The starting design is a nanobody modelled against the copper chaperone PCu(A)C from Algimonas, with all three CDRs on a site made mostly of strands. Every structure and outcome here is a prediction, and none has been measured.

Target: MKHLLIATTAALFLAACSDVSTVSETDNSVSDAATPSVLISDGYIIAPLKGRDVAAGYFMAENQGAAISLVSASTPVAATVEMHTHSMADGVMKMRKVDTVDLPEESSVAFEPGSYHLMMFGFARAEGQTETPVTIMLSTGEEITVTLPIRERG

Starting nanobody: QVQLQESGGGLVQAGGSLRLSCAASGSISSLFGMGWYRQAPGKEREQVAGILEFRPPKYADSVKGRFTISRDNDTVYLQMNSLKPEDTAVYYCAAVTLRPGQEGPEVDYWGQGTQVTVSS

Folding the sequences together gives this model.
Amino acid sequence: MKHLLIATTAALFLAACSDVSTVSETDNSVSDAATPSVLISDGYIIAPLKGRDVAAGYFMAENQGAAISLVSASTPVAATVEMHTHSMADGVMKMRKVDTVDLPEESSVAFEPGSYHLMMFGFARAEGQTETPVTIMLSTGEEITVTLPIRERG
Amino acid sequence: QVQLQESGGGLVQAGGSLRLSCAASGSISSLFGMGWYRQAPGKEREQVAGILEFRPPKYADSVKGRFTISRDNDTVYLQMNSLKPEDTAVYYCAAVTLRPGQEGPEVDYWGQGTQVTVSS
């Protein structure tokens, strides 16, 4: 019974399955390995008023995993960057420096007007510069660098 | 040092209007905001209106809809409409600063004050 030579053409079906399996396995492996700790998006900087040297920075921080904190920020266009929050006291809205910004597990925190923001002191940029890198340090020691546009005041 | 020069106070009939102005000069690089406070006889000084960098203007509840704060460079204005006798007070310009390491913005400079008197 030497008709099993046609059954070895079933190896051609295995080769086709192998092609499909190879492509699928590659895509699945990349998807599983590519989860960043925190995603920074929608960021921008508001330039100082003329004669001032303080700018404000804003962005969305999306935590992709376990609870973590933002612990500092830096940029080459400012001598000092601080994180500030917004609070109400006696019916008056006040800003306050914070040492950390907590990101609960799988949550988002906005740095936006009326909420958290970066204060960029000693702001100085090259003439015509419209963007700058900003580096965020996480409580784990991970650093995230994003390029933020610099917007003029209204 | 920041110097504050107020003007625009005076005597006005109830229902009238006044416009206060305050010009800041000197070492203004750390200037983070300006505002108006008032103190009536026998009362504590209260914030009337303020404008901070990167923030919308803010008002005391007692003046919302009647007073408007605005800024042109280093000069802040307070337009006071529909004035009432209870608005009678000394009005003080305030300059707010923010420097690295400060917990938050602070009023560091005060004007001399300008009297606003609203007669019935």
């Amino acid at each position: 019974m030497k008709h099993l030579l046609i059954a070895t053409t079933a190896a051609l079906f295995l080769a086709a399955c192998s092609d499909v399996s190879t492509v699928s396995e590659t895509d699945n492996s990349v998807s599983d390995a590519a989860t960043p700790s925190v995603l920074i998006s929608d960021g921008y900087i508001i330039a100082p008023l003329k004669g001032r040297d303080v700018a404000a920075g804003y962005f969305m921080a999306e935590n992709q995993g376990a609870a973590i904190s933002l612990v500092s920020a830096s940029t080459p266009v400012a001598a000092t960057v601080e994180m500030h929050t917004h609070s109400m006291a006696d019916g008056v809205m006040k800003m306050r420096k914070v040492d950390t910004v907590d990101l609960p597990e799988e949550s988002s925190v906005a740095f936006e007007p009326g909420s958290y923001h970066l204060m960029m002191f000693g702001f100085a940029r090259a003439e015509g510069q419209t963007e700058t890198p900003v580096t965020i340090m996480l409580s784990t020691g991970e650093e995230i660098t994003v390029t933020l546009p610099i917007r003029e005041r209204g | 040092q920041v110097q504050l020069q107020e003007s625009g106070g005076g005597l006005v009939q109830a229902g009238g209007s006044l416009r206060l102005s305050c010009a800041a000069s000197g070492s203004i690089s750390s200037l983070f905001g300006m505002g108006w406070y008032r103190q009536a006889p026998g009362k504590e000084r209260e914030q009337v209106a303020g404008i901070l960098e990167f923030r919308p203007p803010k008002y005391a509840d007692s003046v919302k809809g009647r007073f408007t704060i605005s800024r042109d460079n280093d000069t802040v204005y307070l337009q006071m409409n529909s004035l009432k006798p209870e608005d009678t007070a000394v009005y003080y310009c305030a300059a707010v600063t923010l420097r690295p390491g400060q917990e938050g913005p602070e009023v560091d400079y005060w004007g001399q004050g300008t009297q606003v008197t609203v007669s019935s």

Numbering is sequential along each chain, not an antibody scheme. In CDR1, L31 meets target R52 and F32 lies on target M95 and M119. In CDR2, F54 sits among target I46, V54, A55, A56, M119 and R153, while R55 hydrogen-bonds to target H86 and H117. CDR3 reaches target F121, E82 and the stretch from M95 to K97.

Each step alters the template, the best design so far, which is replaced only when a variant ranks better.

### Step 1: positions 32 and 101

F to Q at position 32 with G to K at position 101 is predicted to impair binding severely. No reliable pose emerges. Glutamine is probably a poor partner for the target methionines under F32, and lysine may disturb the CDR3 backbone where G101 hydrogen-bonds to target E82. Either could be responsible.

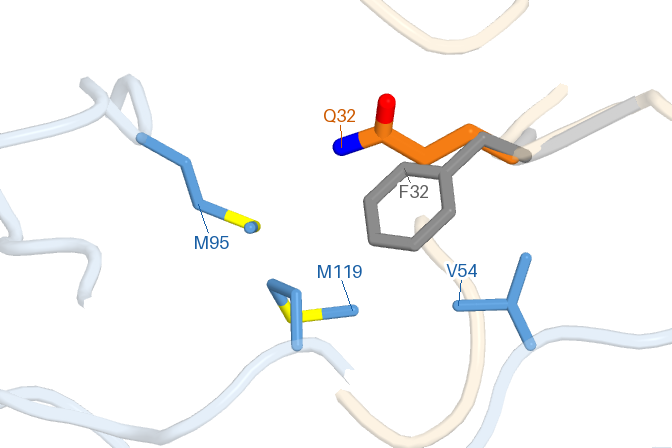
F to Q at position 32 near target V54, M95 and M119, overlaid on the template's pose, with the old side chain gray, the new one orange and target residues blue. Dashes in these pictures mark polar contacts in a single prediction; only those that persist from model to model count as bonds in the text.

### Step 2: positions 29 and 101

With S to F at position 29 and G to F at position 101, the design ranks far worse. Its placement becomes uncertain. S29 only grazes the target's G51–D53 loop and G101 binds through its backbone, so neither site may have room for a ring.

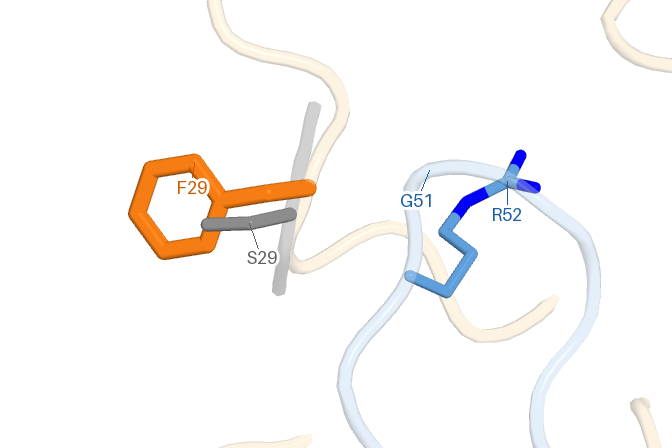
S to F at position 29, beside target G51 and R52.

### Step 3: positions 28 and 105

I to T at position 28 and P to R at position 105 leave predicted binding about unchanged. Position 28 still brushes target R52, while R105 gives up the proline's packing on target M95. New framework contacts from Y37 and Q47 to target M93 and V92 may compensate. The starting design remains the template.

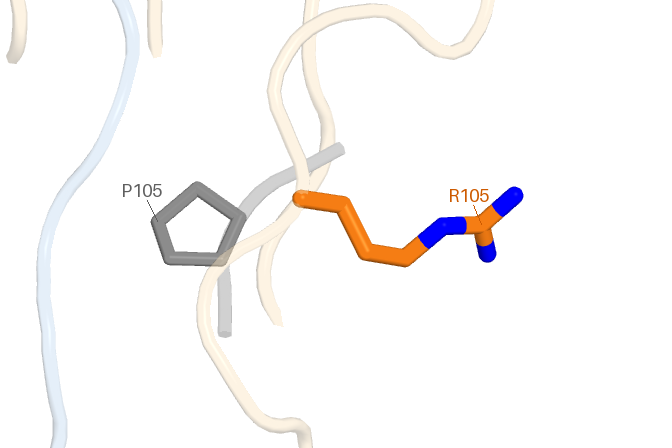
P to R at position 105, with the old binder overlaid on the new pose and no target residue near enough to draw.

### Step 4: positions 54 and 100

F to M at position 54 plus P to I at position 100 is expected to give a much weaker binder. The model finds no convincing fit. Flexible methionine may fill the largely hydrophobic pocket around F54 poorly, while CDR3 loses a rigid proline that rests on target T80 and F121.

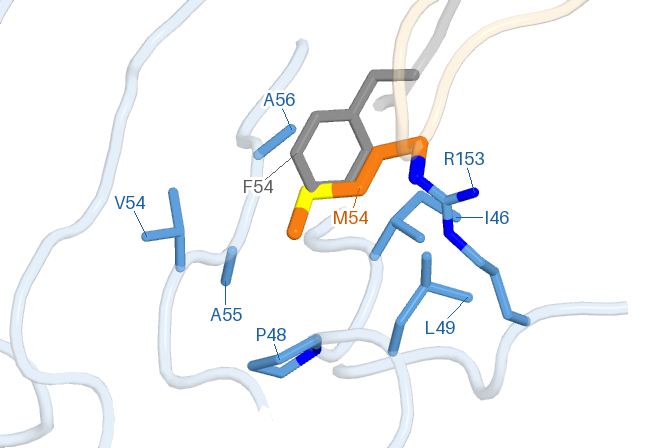
F to M at position 54, among target I46, V54, A56 and R153.

### Step 5: positions 31 and 104

After L to Q at position 31 and G to I at position 104, predicted binding is sharply reduced. The pose is unresolved. L31 both lies against target R52 and hydrogen-bonds to it through the backbone, an arrangement glutamine may not support. Branched isoleucine could also strain CDR3 where G104 skims target M95 and R96.

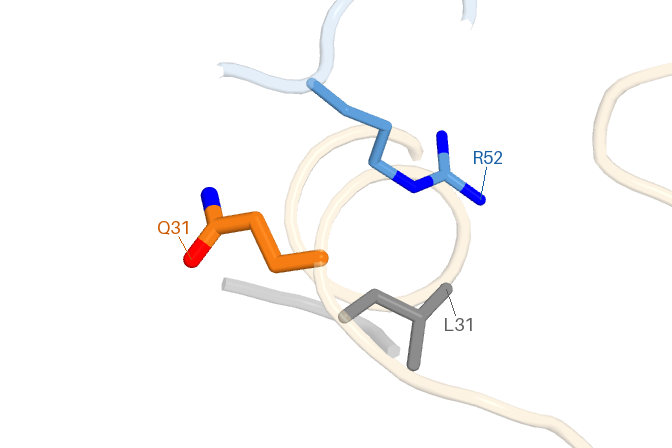
L to Q at position 31 beside target R52, overlaid on the template's pose.

### Step 6: positions 31 and 54

The variant with L to F at position 31 and F to L at position 54 ranks far worse. No dependable complex forms in the model. Both sites stay hydrophobic, which suggests that shape matters against target R52, in the pocket around binder F54, or both.

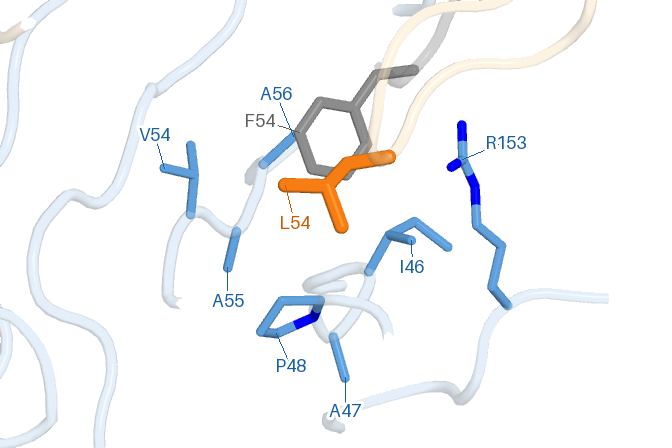
F to L at position 54, among target I46, V54, A56 and R153.

### Step 7: positions 29 and 31

S to Y at position 29 and L to Q at position 31 are predicted to impair binding greatly. Docking is again uncertain. Tyrosine may crowd the target's G51–D53 loop just as the leucine against target R52 is removed.

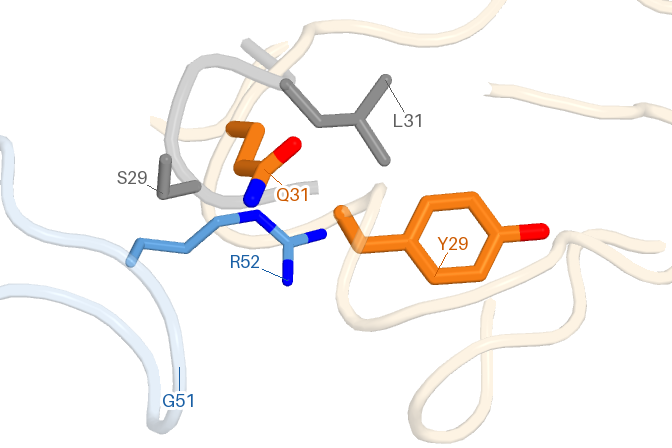
S to Y at position 29 and L to Q at position 31 near target G51 and R52, overlaid on the template's pose.

### Step 8: positions 29 and 32

With S to E at position 29 and F to G at position 32, predicted binding is reduced. E29 gains a backbone hydrogen bond with target D53, but glycine cannot cover target M95 and M119, and binder L98 leaves target F121. The lost packing probably outweighs the gain.

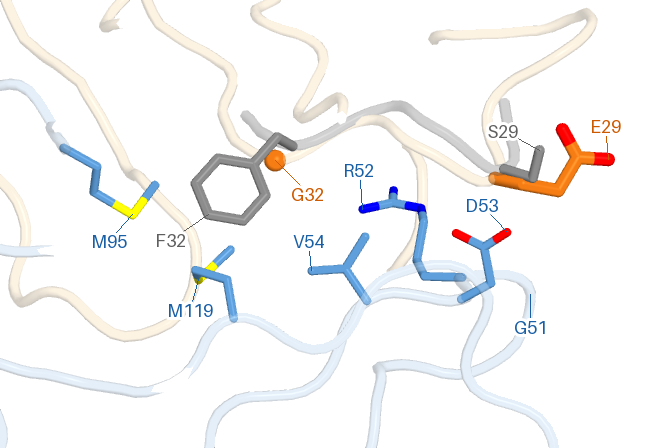
S to E at position 29 and F to G at position 32, with target G51–V54, M95 and M119.

### Step 9: positions 54 and 98

F to P at position 54 with L to S at position 98 makes for a far weaker expected binder. It has no settled pose. Two hydrophobic contacts are at stake together: the ring in the pocket, and the CDR3 leucine on target H84 and F121.

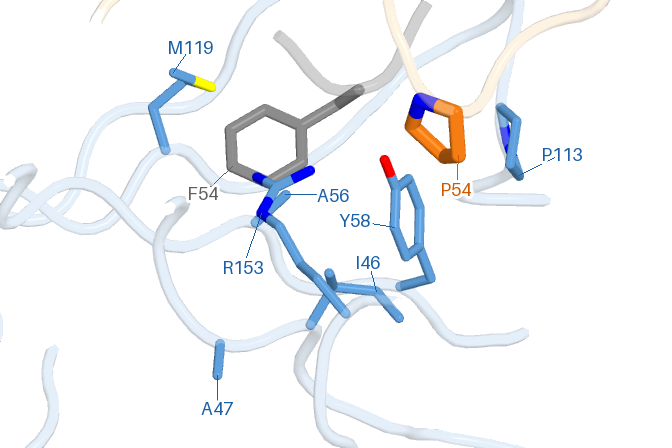
F to P at position 54, near target I46, A56, M119 and R153.

### Step 10: positions 28 and 29

I to L at position 28 and S to A at position 29 are predicted to improve binding. L28 stays peripheral, but A29 forms a backbone hydrogen bond with target D53, and binder F32 gains packing on target V54. CDR1 seems to seat more closely, though neither substitution can be credited alone. This becomes the template.

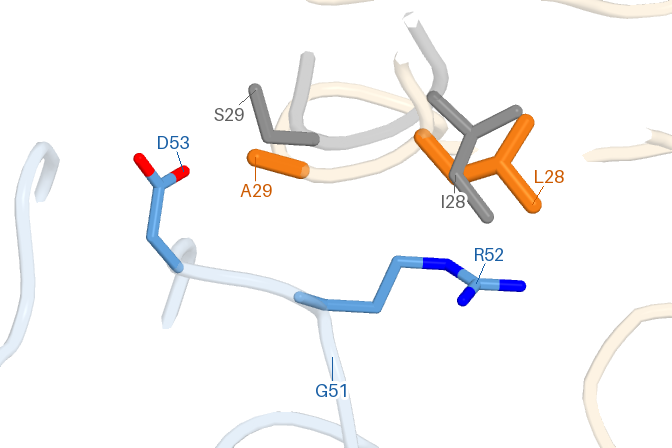
I to L at position 28 and S to A at position 29, beside target G51, R52 and D53.

### Step 11: positions 55 and 99

Adding R to F at position 55 and R to Y at position 99 gives a design that ranks better. In the template, R55 hydrogen-bonds to and rests on target H86. F55 trades that bond for broader packing over target H86, M95 and H117, a surface that plausibly suits an aromatic ring. Y99, like the arginine, only grazes target F121.

In CDR3, L98 regains packing on target H84 and E103 its backbone bond with target K97, while G104 loses one with target M95. The contacts point toward F55 without isolating it. Both substitutions join the template.

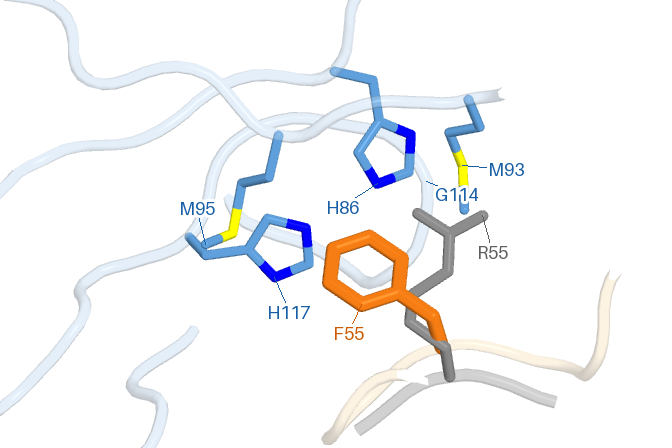
R to F at position 55, near target H86, M93, M95 and H117.

### Step 12: positions 54 and 101

Predicted binding drops steeply with F to Y at position 54 and G to R at position 101. No trustworthy pose remains. The pocket may not accept a hydroxyl, but replacing the glycine next to target E82 could be enough by itself.

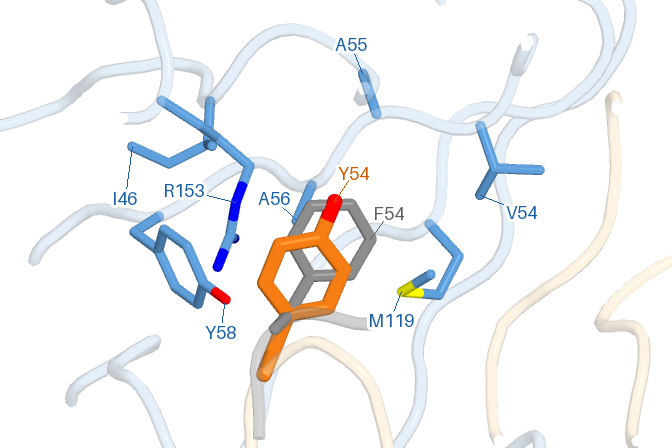
F to Y at position 54, among target I46, V54, A56, M119 and R153.

### Step 13: positions 101 and 105

G to K at position 101 and P to S at position 105 rank far worse. The model cannot place this variant reliably, even though lysine could in principle pair with target E82. Since the proline on target M95 was replaceable in step 3, suspicion falls mainly on losing the glycine.

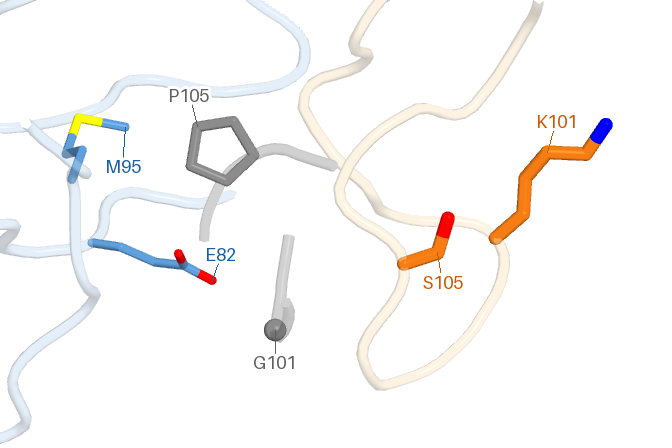
G to K at position 101 and P to S at position 105 near target E82 and M95, overlaid on the template's pose.

### Step 14: positions 28 and 98

Reverting L to I at position 28 while making L to P at position 98 is expected to give a weaker binder. P98 keeps target F121 but swaps H84 for M119, and the nanobody shifts. Binder F54 loses target V54 and M119, and E103 loses its bond with target K97, losses that new contacts elsewhere apparently fail to repay.

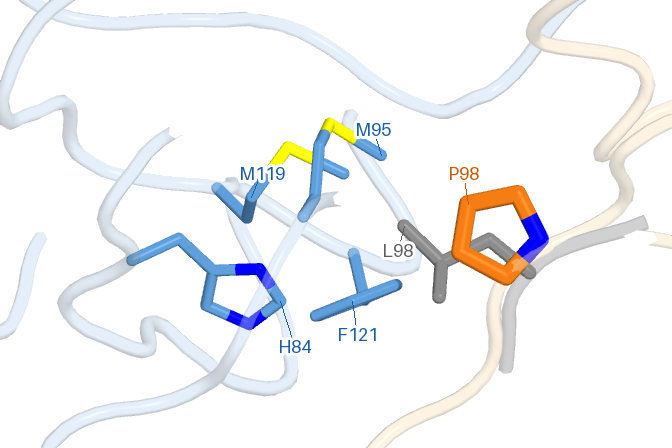
L to P at position 98, near target H84, M95, M119 and F121.

### Step 15: positions 31 and 105

With L to F at position 31 and P to M at position 105, predicted binding is greatly reduced. M105 still lies on target M95, but F31 loses both the packing and the hydrogen bond to target R52. The pose moves, breaking the backbone bonds from binder A29 and E103 to target D53 and K97. The ring at 31 looks the likelier cause.

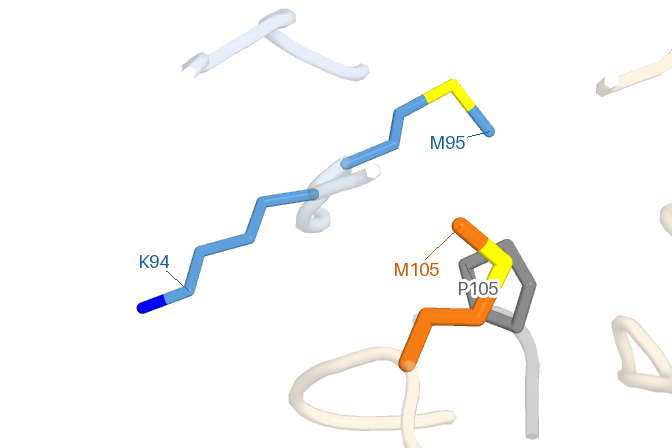
P to M at position 105, beside target K94 and M95.

### Step 16: positions 29 and 102

A to N at position 29 with Q to A at position 102 ranks worse. N29 loses the backbone bond with target D53, and A102 gives up the glutamine's light touch on target E82, H84 and K97. Size alone cannot explain the broken bond, since glutamate made it in step 8.

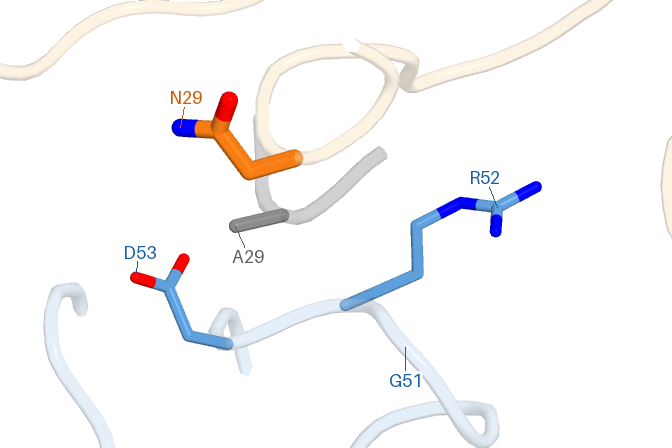
A to N at position 29, beside target G51, R52 and D53.

### Step 17: positions 32 and 103

F to V at position 32 and E to W at position 103 are predicted to impair binding. The shorter valine touches target V54 instead of M95 and M119. W103 stays on target R96 but loses the backbone bond with K97 and a charge that probably suits these basic neighbours. Binder F54 also comes off target I46.

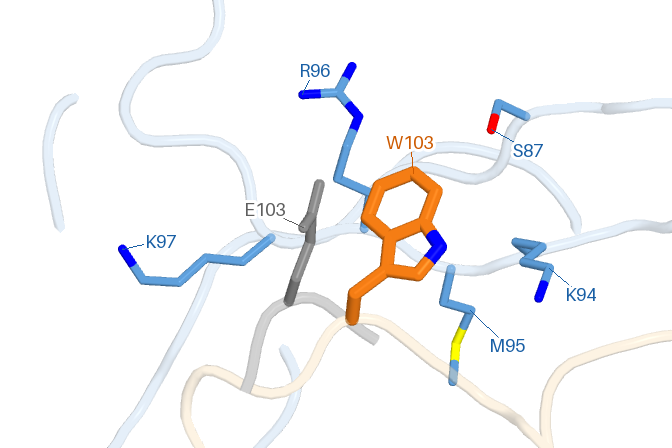
E to W at position 103, near target K94–K97.

### What the predictions favor

The best design is the template from step 11, carrying L28, A29, F55 and Y99. It ranks far better than the start, with a moderately confident predicted interface.

Final nanobody: QVQLQESGGGLVQAGGSLRLSCAASGSLASLFGMGWYRQAPGKEREQVAGILEFFPPKYADSVKGRFTISRDNDTVYLQMNSLKPEDTAVYYCAAVTLYPGQEGPEVDYWGQGTQVTVSS

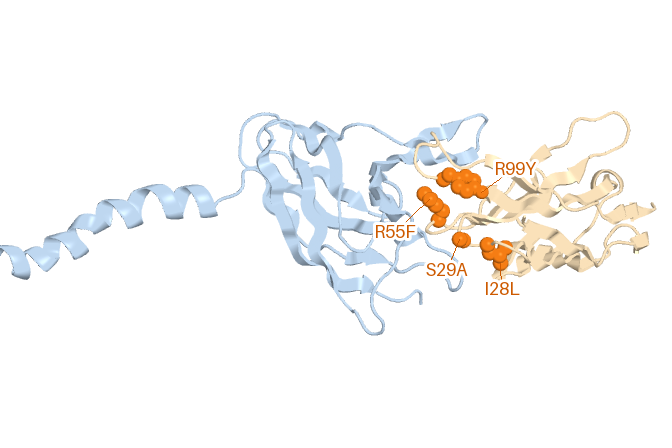
The final complex, with the target pale blue, the binder pale orange and side chains that differ from the start as orange spheres.

Because substitutions came in pairs, these preferences are inferences. The predictions favor phenylalanine at three binder positions: 54 in the pocket by target I46 and A56, 32 on target M95 and M119, and 55 over target H86, M95 and H117. Leucines suit position 31, against target R52, and position 98, on target H84 and F121.

Around this core, the favored design makes backbone hydrogen bonds from A29, L31, G101 and E103 to target D53, R52, E82 and K97. Binder E53 and D74 form salt bridges with the target's arginines, though neither was varied. Positions 28 and 99 make little contact.

The predictions argue against replacing F54 or L31, even conservatively, and against shrinking F32, placing a ring at 29 or putting a large side chain in place of G101.